# An antibody Fv against a DUF1033 family protein

The starting design is an antibody Fv that sits across the strands and adjoining loops of its target, a DUF1033 family protein from Carnobacteriaceae. Every structure and binding outcome described here is computed, not measured.

Target sequence: MYQIFFTEGEYEPWWFFEDWQSLIIKKIDYPDLNDAKIAYREFTQELANQYPYQKEKEPYLAAYWCEEEMVYCESCEDDIQLFHGVMLLKDEKVLE

Starting design: VH: EVQLVESGGGLVQPGGSLRLSCAASGFTFSYYWMNWVRQAPGKGLEWVGEIKNKKKGGTTHYAESVKGRFTISRDDSKNSLYLQMNSLKTEDTAVYYCARSRSPYGGSRSGNYGFDPWGQGTTVTVSS VL: DIVMTQTPLSLSVTPGQPASISCKSSQSLLELKAPPYFNWVLQKPGQSPQRLIYEISDRDSGVPDRFSGSGSGTDFTLKISRVEAEDVGVYYCMQSFGGATFGQGTKLEIK

Co-folded model of the target and the binder:
């Protein structure tokens, strides 16, 4: 089963910290990979139009942000950038 | 162009004091945390301390080896970082670098977690 | 404090041959949410330090693709696929989470 996950958190989504699933704000299931790829590109394009800053990691890992959105980082003792993440995963794992 | 230039190094006797400066240009200095790092002759890099941006009250944090003797300050109106060194010891002999670290404002790149750029360094010699 | 331990402390490499430098942290950076703060720094002879690799594996601007960083948890590696004369210098791993600590440095020389 392929999934597109949308995340919000204090770091880009591709770090997969132990609690990363708690950062998921939306999940969409796709039985077909090609349908998931098309949807991923459409979602990332929408976010690219909405946010001035972005970074991608292969395969199908993306982060979007703007300077105005911040979140408090206890371990940093400071406000840091809030990231909107989009990931295309298979069974909650990065595609090969 | 982003630049950091240290100054104020020199020869000083043990127990003496010295003040280093770091002049910044080419970026919005007030957004960034700043650091001092030193390198003793023939040795590796040792972090000295940090100062957060003014939005966070300019909070400082120091390595144990200098705590209580060194004070980091900044003047955002002059784009300048300072290191006041008191009660100097011979083991404080080093090249002192300033380095820019994080900004809360990520910009076009998410890589604000490391030290970039570094200055050219200024030499402090503590000797009798 | 997080202690960073590099091996080897010295490398002598024939030009065109690969090189590998290991860095171990005393605490898991993953458990601390600190992997973004892991860096490699190069100090060429007579120069100040310069950032080489940030966020474990991302090359800084102008860094050739023969440099690659990898790792997780406590174990991190810098690899140079083909060493060139311009690569000489001292390589430091570092973490900048809540302060900074550096490895001891690895001196790379051409044989």
């Amino acid at each position: 089963m392929y999934q597109i996950f949308f995340t919000e958190g204090e770091y880009e989504p591709w770090w997969f910290f132990e609690d990363w699933q708690s950062l998921i704000i939306k999940k969409i299931d796709y039985p077909d990979l090609n349908d998931a790829k098309i949807a991923y590109r459409e979602f990332t394009q929408e976010l690219a139009n909405q946010y001035p800053y972005q970074k991608e990691k292969e395969p199908y890992l993306a982060a979007y942000w703007c300077e105005e959105e911040m979140v408090y980082c206890e371990s940093c003792e400071d406000d840091i950038q809030l990231f909107h993440g989009v990931m295309l995963l298979k069974d909650e794992k990065v595609l090969e | 162009e982003v630049q950091l230039v240290e100054s104020g190094g020199g020869l000083v006797q043990p127990g003496g004091s010295l003040r280093l400066s770091c002049a910044a240009s080419g970026f919005t200095f007030s957004y960034y945390w700043m650091n001092w790092v030193r390198q003793a002759p023939g040795k590796g890099l040792e972090w000295v301390g940090e100062i957060k941006n003014k939005k966070k009250g300019g909070t400082t944090h120091y390595a144990e080896s200098v705590k209580g003797r060194f004070t980091i300050s900044r003047d955002d109106s002059k784009n300048s970082l300072y290191l006041q060194m008191n009660s100097l010891k011979t083991e404080d002999t080093a090249v002192y670098y300033c380095a820019r670290s994080r900004s809360p404002y990520g910009g076009s790149r998410s890589g604000n977690y490391g030290f970039d750029p570094w200055g050219q360094g200024t030499t402090v010699t503590v000797s009798s | 404090d997080i202690v960073m331990t590099q091996t080897p402390l010295s490398l002598s490499v024939t030009p065109g041959q690969p090189a590998s430098i290991s860095c171990k942290s005393s605490q898991s950076l993953l458990e601390l949410k600190a992997p973004p703060y892991f860096n490699w720094v190069l100090q060429k002879p007579g120069q100040s330090p310069q950032r080489l690799i940030y966020e474990i594996s991302d090359r800084d601007s102008g860094v050739p693709d023969r440099f690659s960083g990898s790792g997780s948890g406590t174990d991190f590696t810098l690899k140079i696929s083909r060493v060139e004369a311009e690569d000489v210098g001292v390589y430091y791993c570092m973490q900048s989470f809540g302060g900074a600590t550096f490895g001891q440095g690895t001196k790379l020389e051409i044989k």

Residues are numbered sequentially along each chain, not by an antibody scheme. CDR-H1 and CDR-H2 face the target's acidic E77 and D78, while CDR-H3 reaches its Y53, W65, E67 and Q81. CDR-L1 covers an aromatic patch of target Y11, W15 and F17, and CDR-L2 pairs carboxylates with target K55 and K57.

## CDR-H3, the light chain and CDR-H1

The first variant combines R to W at heavy position 102 with D to N at light position 58, and ranks worse than the start. Heavy R102 only grazes target C76 and D78, whereas light D58 forms salt bridges with target K55 and K57 that a neutral amide cannot. The variant has no reliable pose, so its contacts are unknown.

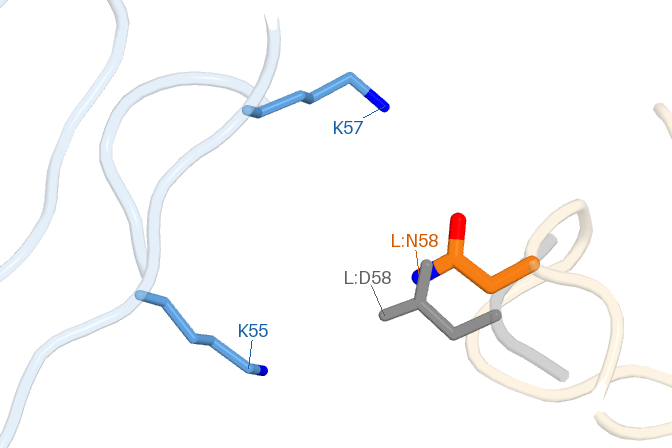
D to N at light position 58 beside target K55 and K57, with the old side chain gray, the new one orange and target residues blue. Only one of the repeated predictions is pictured each time, with dashes for its possible hydrogen bonds; a bond that most other predictions lack is treated as absent in the text.

With P to N at heavy position 104, predicted binding is reduced. The proline lightly brushes target M70, D79 and Q81, and the asparagine cannot be placed with confidence. Proline may matter more for restraining CDR-H3 than for contact.

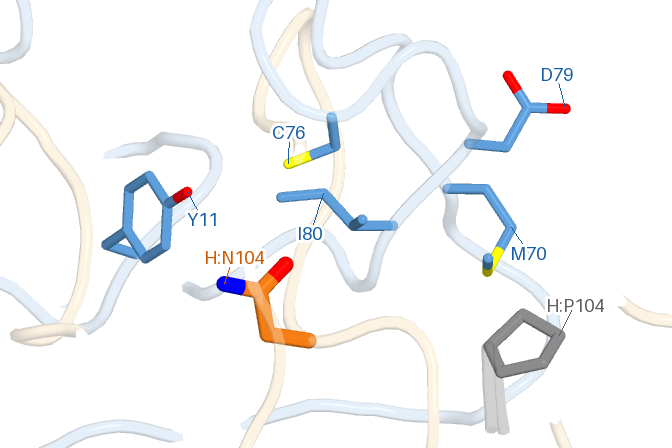
P to N at heavy position 104, overlaid on the earlier pose, near target M70 and D79.

A variant with S to Y at heavy position 108, P to K at light position 36 and E to L at light position 55 ranks far worse. Originally the serine meets target Y53, the proline rests on target Y11 and W15, and the glutamate pairs with target K55. No dependable pose emerges, and crowding, lost packing or the missing salt bridge could each contribute.

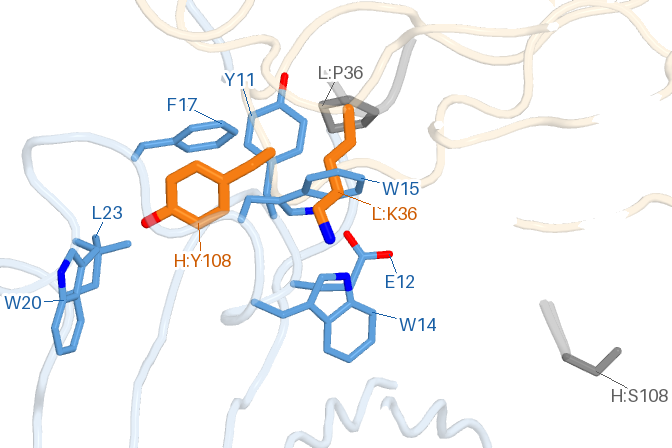
S to Y at heavy position 108 and P to K at light position 36, overlaid on the earlier pose, with target Y11, W15 and F17.

Combining S to N at heavy position 110, K to L at light position 33 and F to Y at light position 97 sharply reduces predicted binding. The original residues touch target W65, F17 and S75, respectively. Leucine also cannot keep the lysine's salt bridge to target D19, a possible cost, though the new geometry is uncertain.

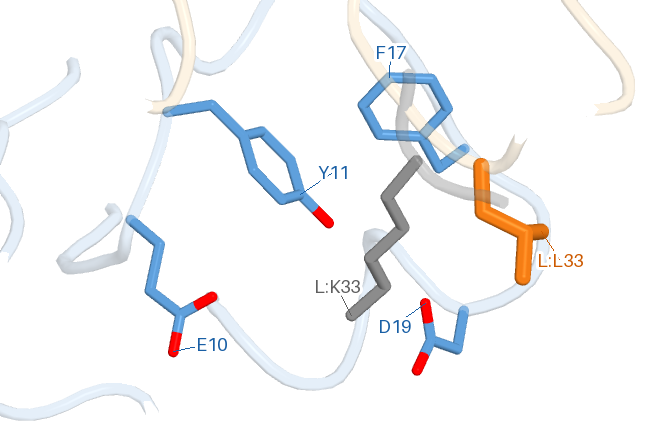
K to L at light position 33, near target F17 and D19.

On its own, P to G at light position 36 ranks far worse. Glycine lacks the ring that lies against target Y11 and W15, and probably loosens CDR-L1. The complex has no well-defined pose.

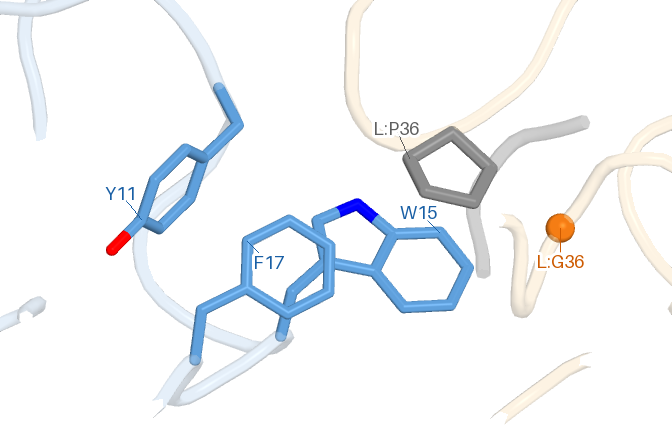
P to G at light position 36, with target Y11, W15 and F17.

When Y to H at heavy position 113 accompanies K to M at light position 33, predicted binding is greatly reduced. Histidine offers target Y11 a smaller ring, and methionine has no charge for target D19. Without a trustworthy pose, both explanations are tentative.

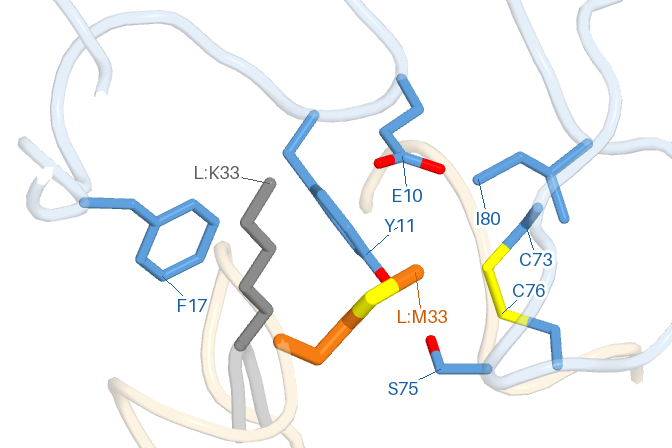
K to M at light position 33, overlaid on the earlier pose, with target Y11 and F17.

The pairing of Y to K at heavy position 105 with F to Y at light position 97 ranks worse. Heavy 105 trades packing against target E67 for a glancing touch on Q81, light 97 leaves target S75, and light Y37 stops packing against target Y11. This thinner interface plausibly explains the decline.

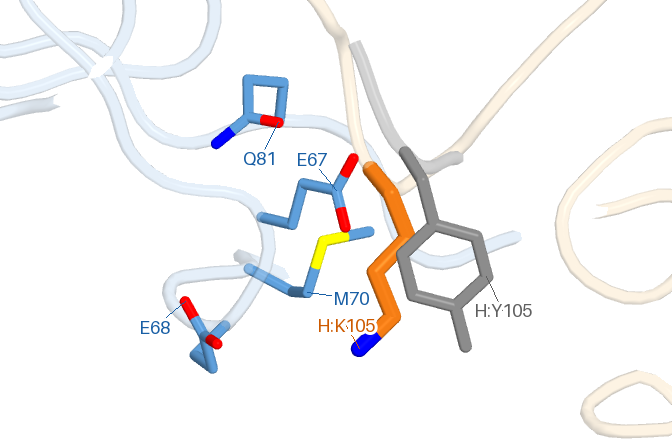
Y to K at heavy position 105, among target E67, M70 and Q81.

Changing P to L at light position 36 greatly reduces predicted binding and leaves the pose unresolved. Since both glycine and leucine fare badly, the contact with target Y11 and W15 appears to need proline's shape or rigidity, beyond simple hydrophobicity.

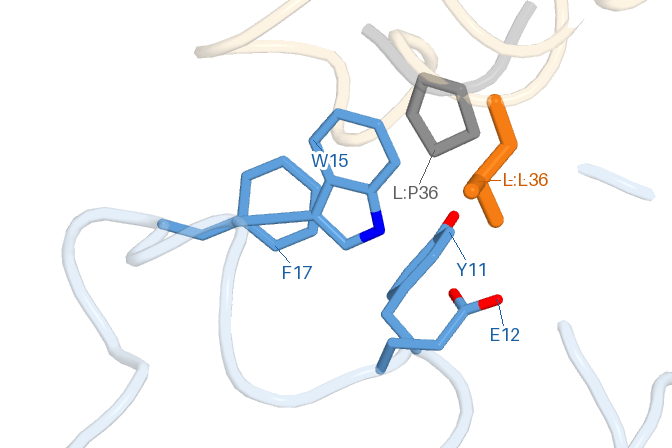
P to L at light position 36, beside target Y11, W15 and F17.

After G to A at heavy position 107, predicted binding is essentially unchanged. Alanine contacts target Y53, and the backbone hydrogen bond to target W65 passes from this position to heavy G106. The loop seems to accommodate the methyl group, but the substitution is not kept.

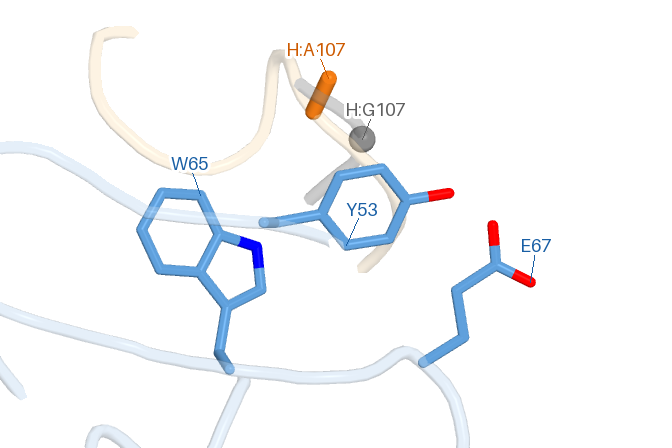
G to A at heavy position 107, with target Y53, W65 and E67.

Together, W to L at heavy position 33 and Y to M at light position 37 rank far worse. Each aromatic residue supplies both packing and a hydrogen bond, the tryptophan to target D78 and the tyrosine to target Y11. Neither replacement has an equivalent polar group, which may explain why no convincing pose appears.

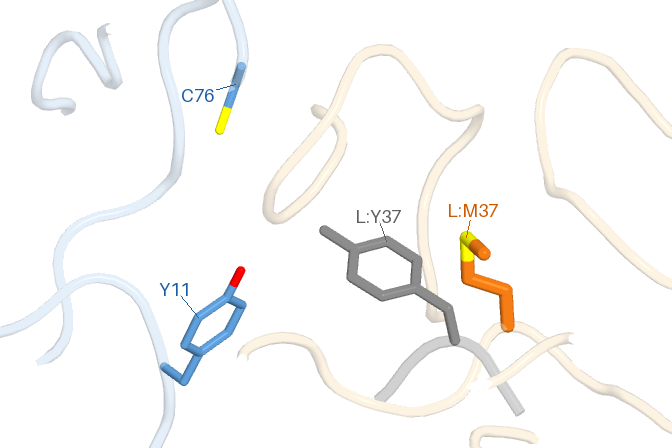
Y to M at light position 37, with target Y11 and C76.

In the light chain, K to L at position 33, P to W at position 35 and P to F at position 36 jointly reduce predicted binding by a wide margin. The original residues cover the target's aromatic patch, and their replacements cannot be reliably located. Given the single substitutions, losing light P36 may be cause enough.

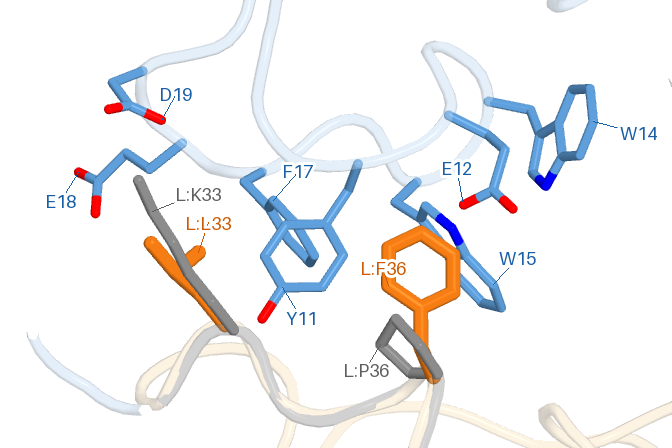
P to F at light position 36 and K to L at light position 33, overlaid on the earlier pose, near target Y11, W15, F17 and D19.

A variant carrying W to R at heavy position 33, S to D at light position 57 and F to Y at light position 97 ranks worse. The first two positions lie by target D78 and K57, so the new charges look complementary, yet the pose is uncertain. Lost tryptophan packing may outweigh any attraction. The starting design remains the running best.

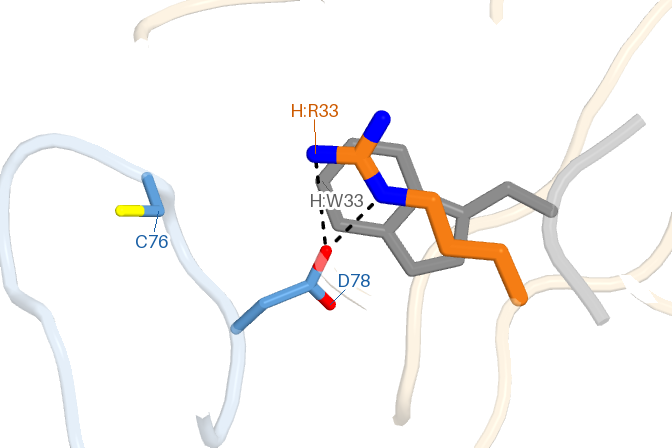
W to R at heavy position 33, beside target C76 and D78.

## CDR-H2 and the acidic strand

The single substitution N to R at heavy position 53 ranks far better and becomes the running best. Asparagine makes no lasting contact, whereas arginine forms salt bridges with target D78 and D79. Heavy R102 also gains a hydrogen bond to the target's D79 backbone. Length and positive charge apparently let arginine engage both carboxylates.

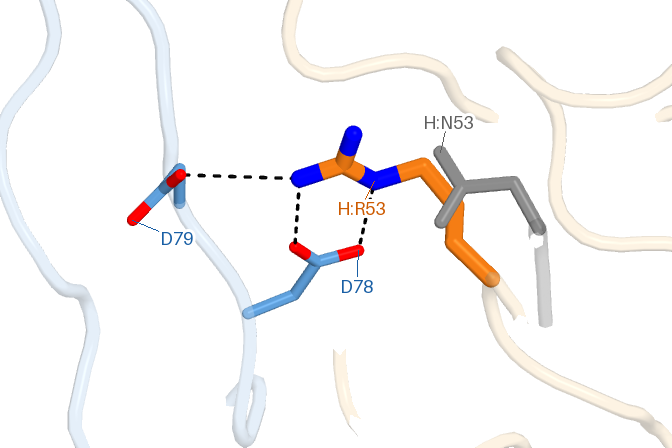
N to R at heavy position 53, with target D78 and D79.

On this background, T to Y at heavy position 59, Y to M at heavy position 105 and K to T at light position 33 rank far worse. The new tyrosine settles against target E77, and methionine retains contact with target M70. However, light 33 loses target F17 and D19, and heavy W33 loses target C76, which probably outweighs the gain.

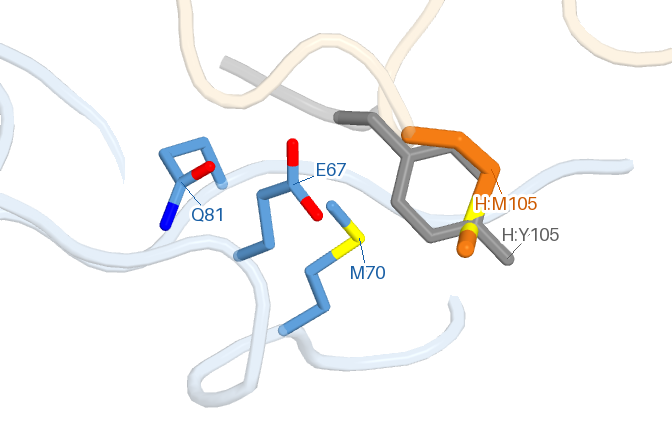
Y to M at heavy position 105, near target E67, M70 and Q81.

With K to Y at heavy position 56 and Y to R at heavy position 113, predicted binding is improved, and both are carried forward. Heavy Y56 lies against target Y72, D78 and D79 and hydrogen-bonds to D79, while heavy K55 takes over the salt bridge to that residue. Heavy 113 exchanges packing against target Y11 for a salt bridge with E12. Together these gains seem to more than offset the contacts heavy R102 loses with target C76 and D79.

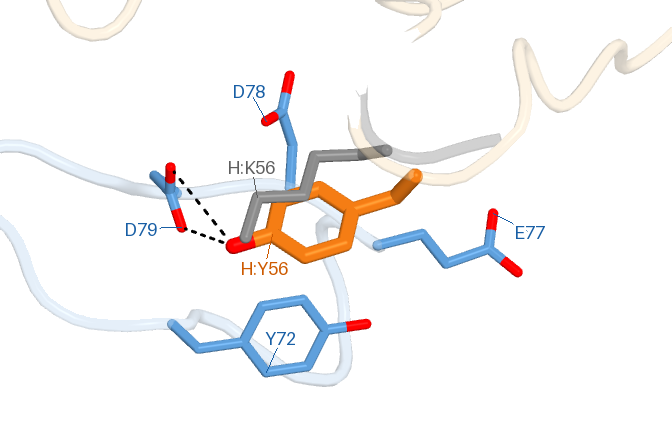
K to Y at heavy position 56, among target Y72, D78 and D79.

## The CDR-H3 tip and surrounding loops

Introducing K to E at heavy position 54 and Y to F at heavy position 105 leaves predicted binding about the same, and neither is kept. Heavy 54 has no steady partner in either form. Phenylalanine preserves the contacts with target E67 and M70, suggesting that the hydroxyl is dispensable.

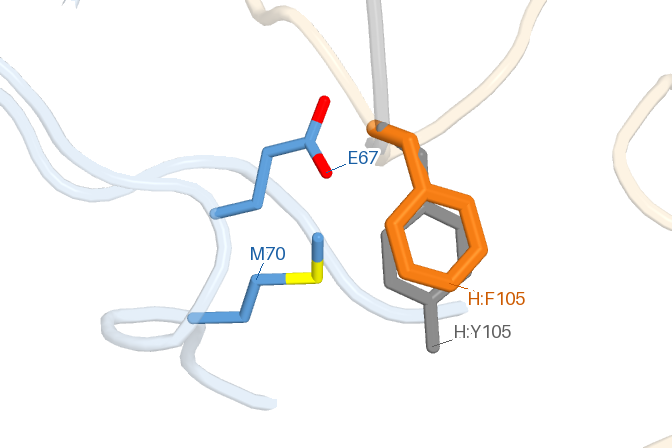
Y to F at heavy position 105, beside target E67 and M70.

The combination of Y to I at heavy position 105, G to A at heavy position 107 and K to L at light position 33 ranks worse. Isoleucine keeps target E67 but swaps M70 for Y53, and the backbone bond from heavy 107 moves from target W65 to Q81. Leucine holds target F17 without the D19 salt bridge, one plausible cost among several.

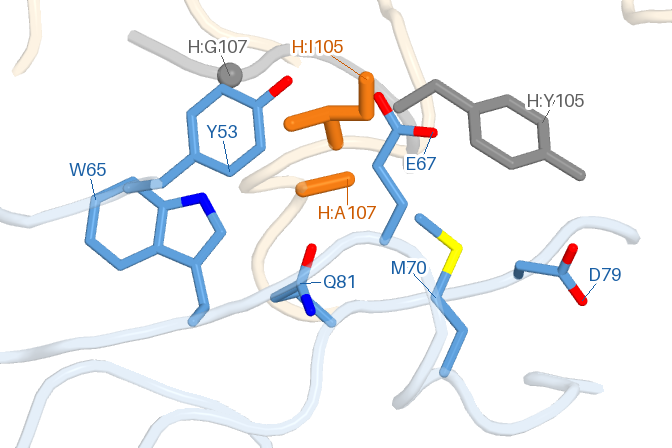
Y to I at heavy position 105 and G to A at heavy position 107, with target Y53, W65, E67, M70 and Q81.

A variant with Y to F at heavy position 105, N to Y at heavy position 112 and P to L at light position 35 ranks better and is retained. Heavy F105 still meets target E67 and M70, light L35 still covers target W15 and F17, and heavy 112 remains without stable contact. Elsewhere, heavy T59 gains target E77 and heavy R109 loses target F83. These contacts do not clearly explain the improvement.

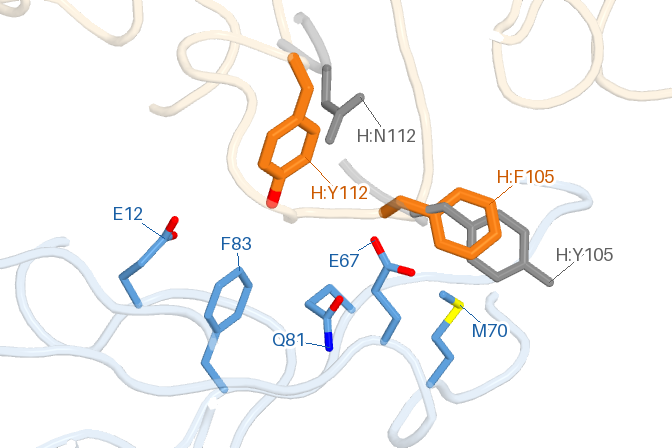
Y to F at heavy position 105 and N to Y at heavy position 112, with target E12, E67, M70 and F83.

## The whole interface

This last variant is the best overall and ranks far better than the start. It carries heavy R53, Y56, F105, Y112 and R113, with light L35.

Final design: VH: EVQLVESGGGLVQPGGSLRLSCAASGFTFSYYWMNWVRQAPGKGLEWVGEIKRKKYGGTTHYAESVKGRFTISRDDSKNSLYLQMNSLKTEDTAVYYCARSRSPFGGSRSGYRGFDPWGQGTTVTVSS VL: DIVMTQTPLSLSVTPGQPASISCKSSQSLLELKALPYFNWVLQKPGQSPQRLIYEISDRDSGVPDRFSGSGSGTDFTLKISRVEAEDVGVYYCMQSFGGATFGQGTKLEIK

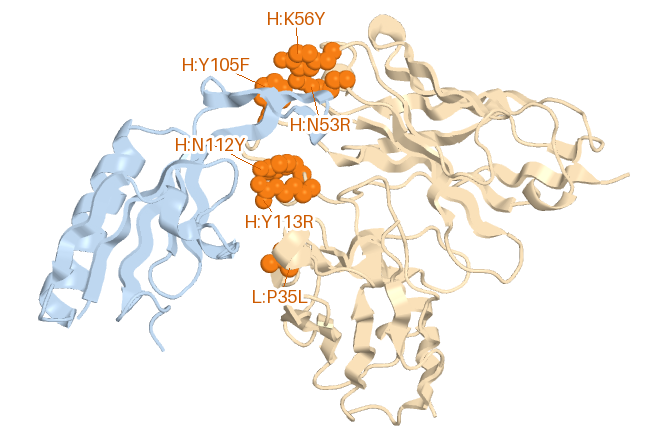
The final complex, with the target pale blue, the binder pale orange and side chains that differ from the start as orange spheres.

The predictions favor long, positive side chains facing target E77 to D79. Heavy R53 is the only individually isolated gain, and it is joined there by heavy K52 and K55 and the hydrogen-bonding aromatics heavy W33 and Y56. Evidence from combined substitutions also supports an aromatic ring at heavy 105 against target E67 and M70, and arginine at heavy 113 near target E12.

On the light chain, the predictions favor proline at 36 against the aromatic patch, while 35 can take leucine. Less directly, they support keeping light K33 for target F17 and D19, light Y37 for target Y11, and light E55 and D58 for the target's lysines. They weigh against replacing light P36, neutralizing existing salt bridges, or giving up heavy W33 for charge alone.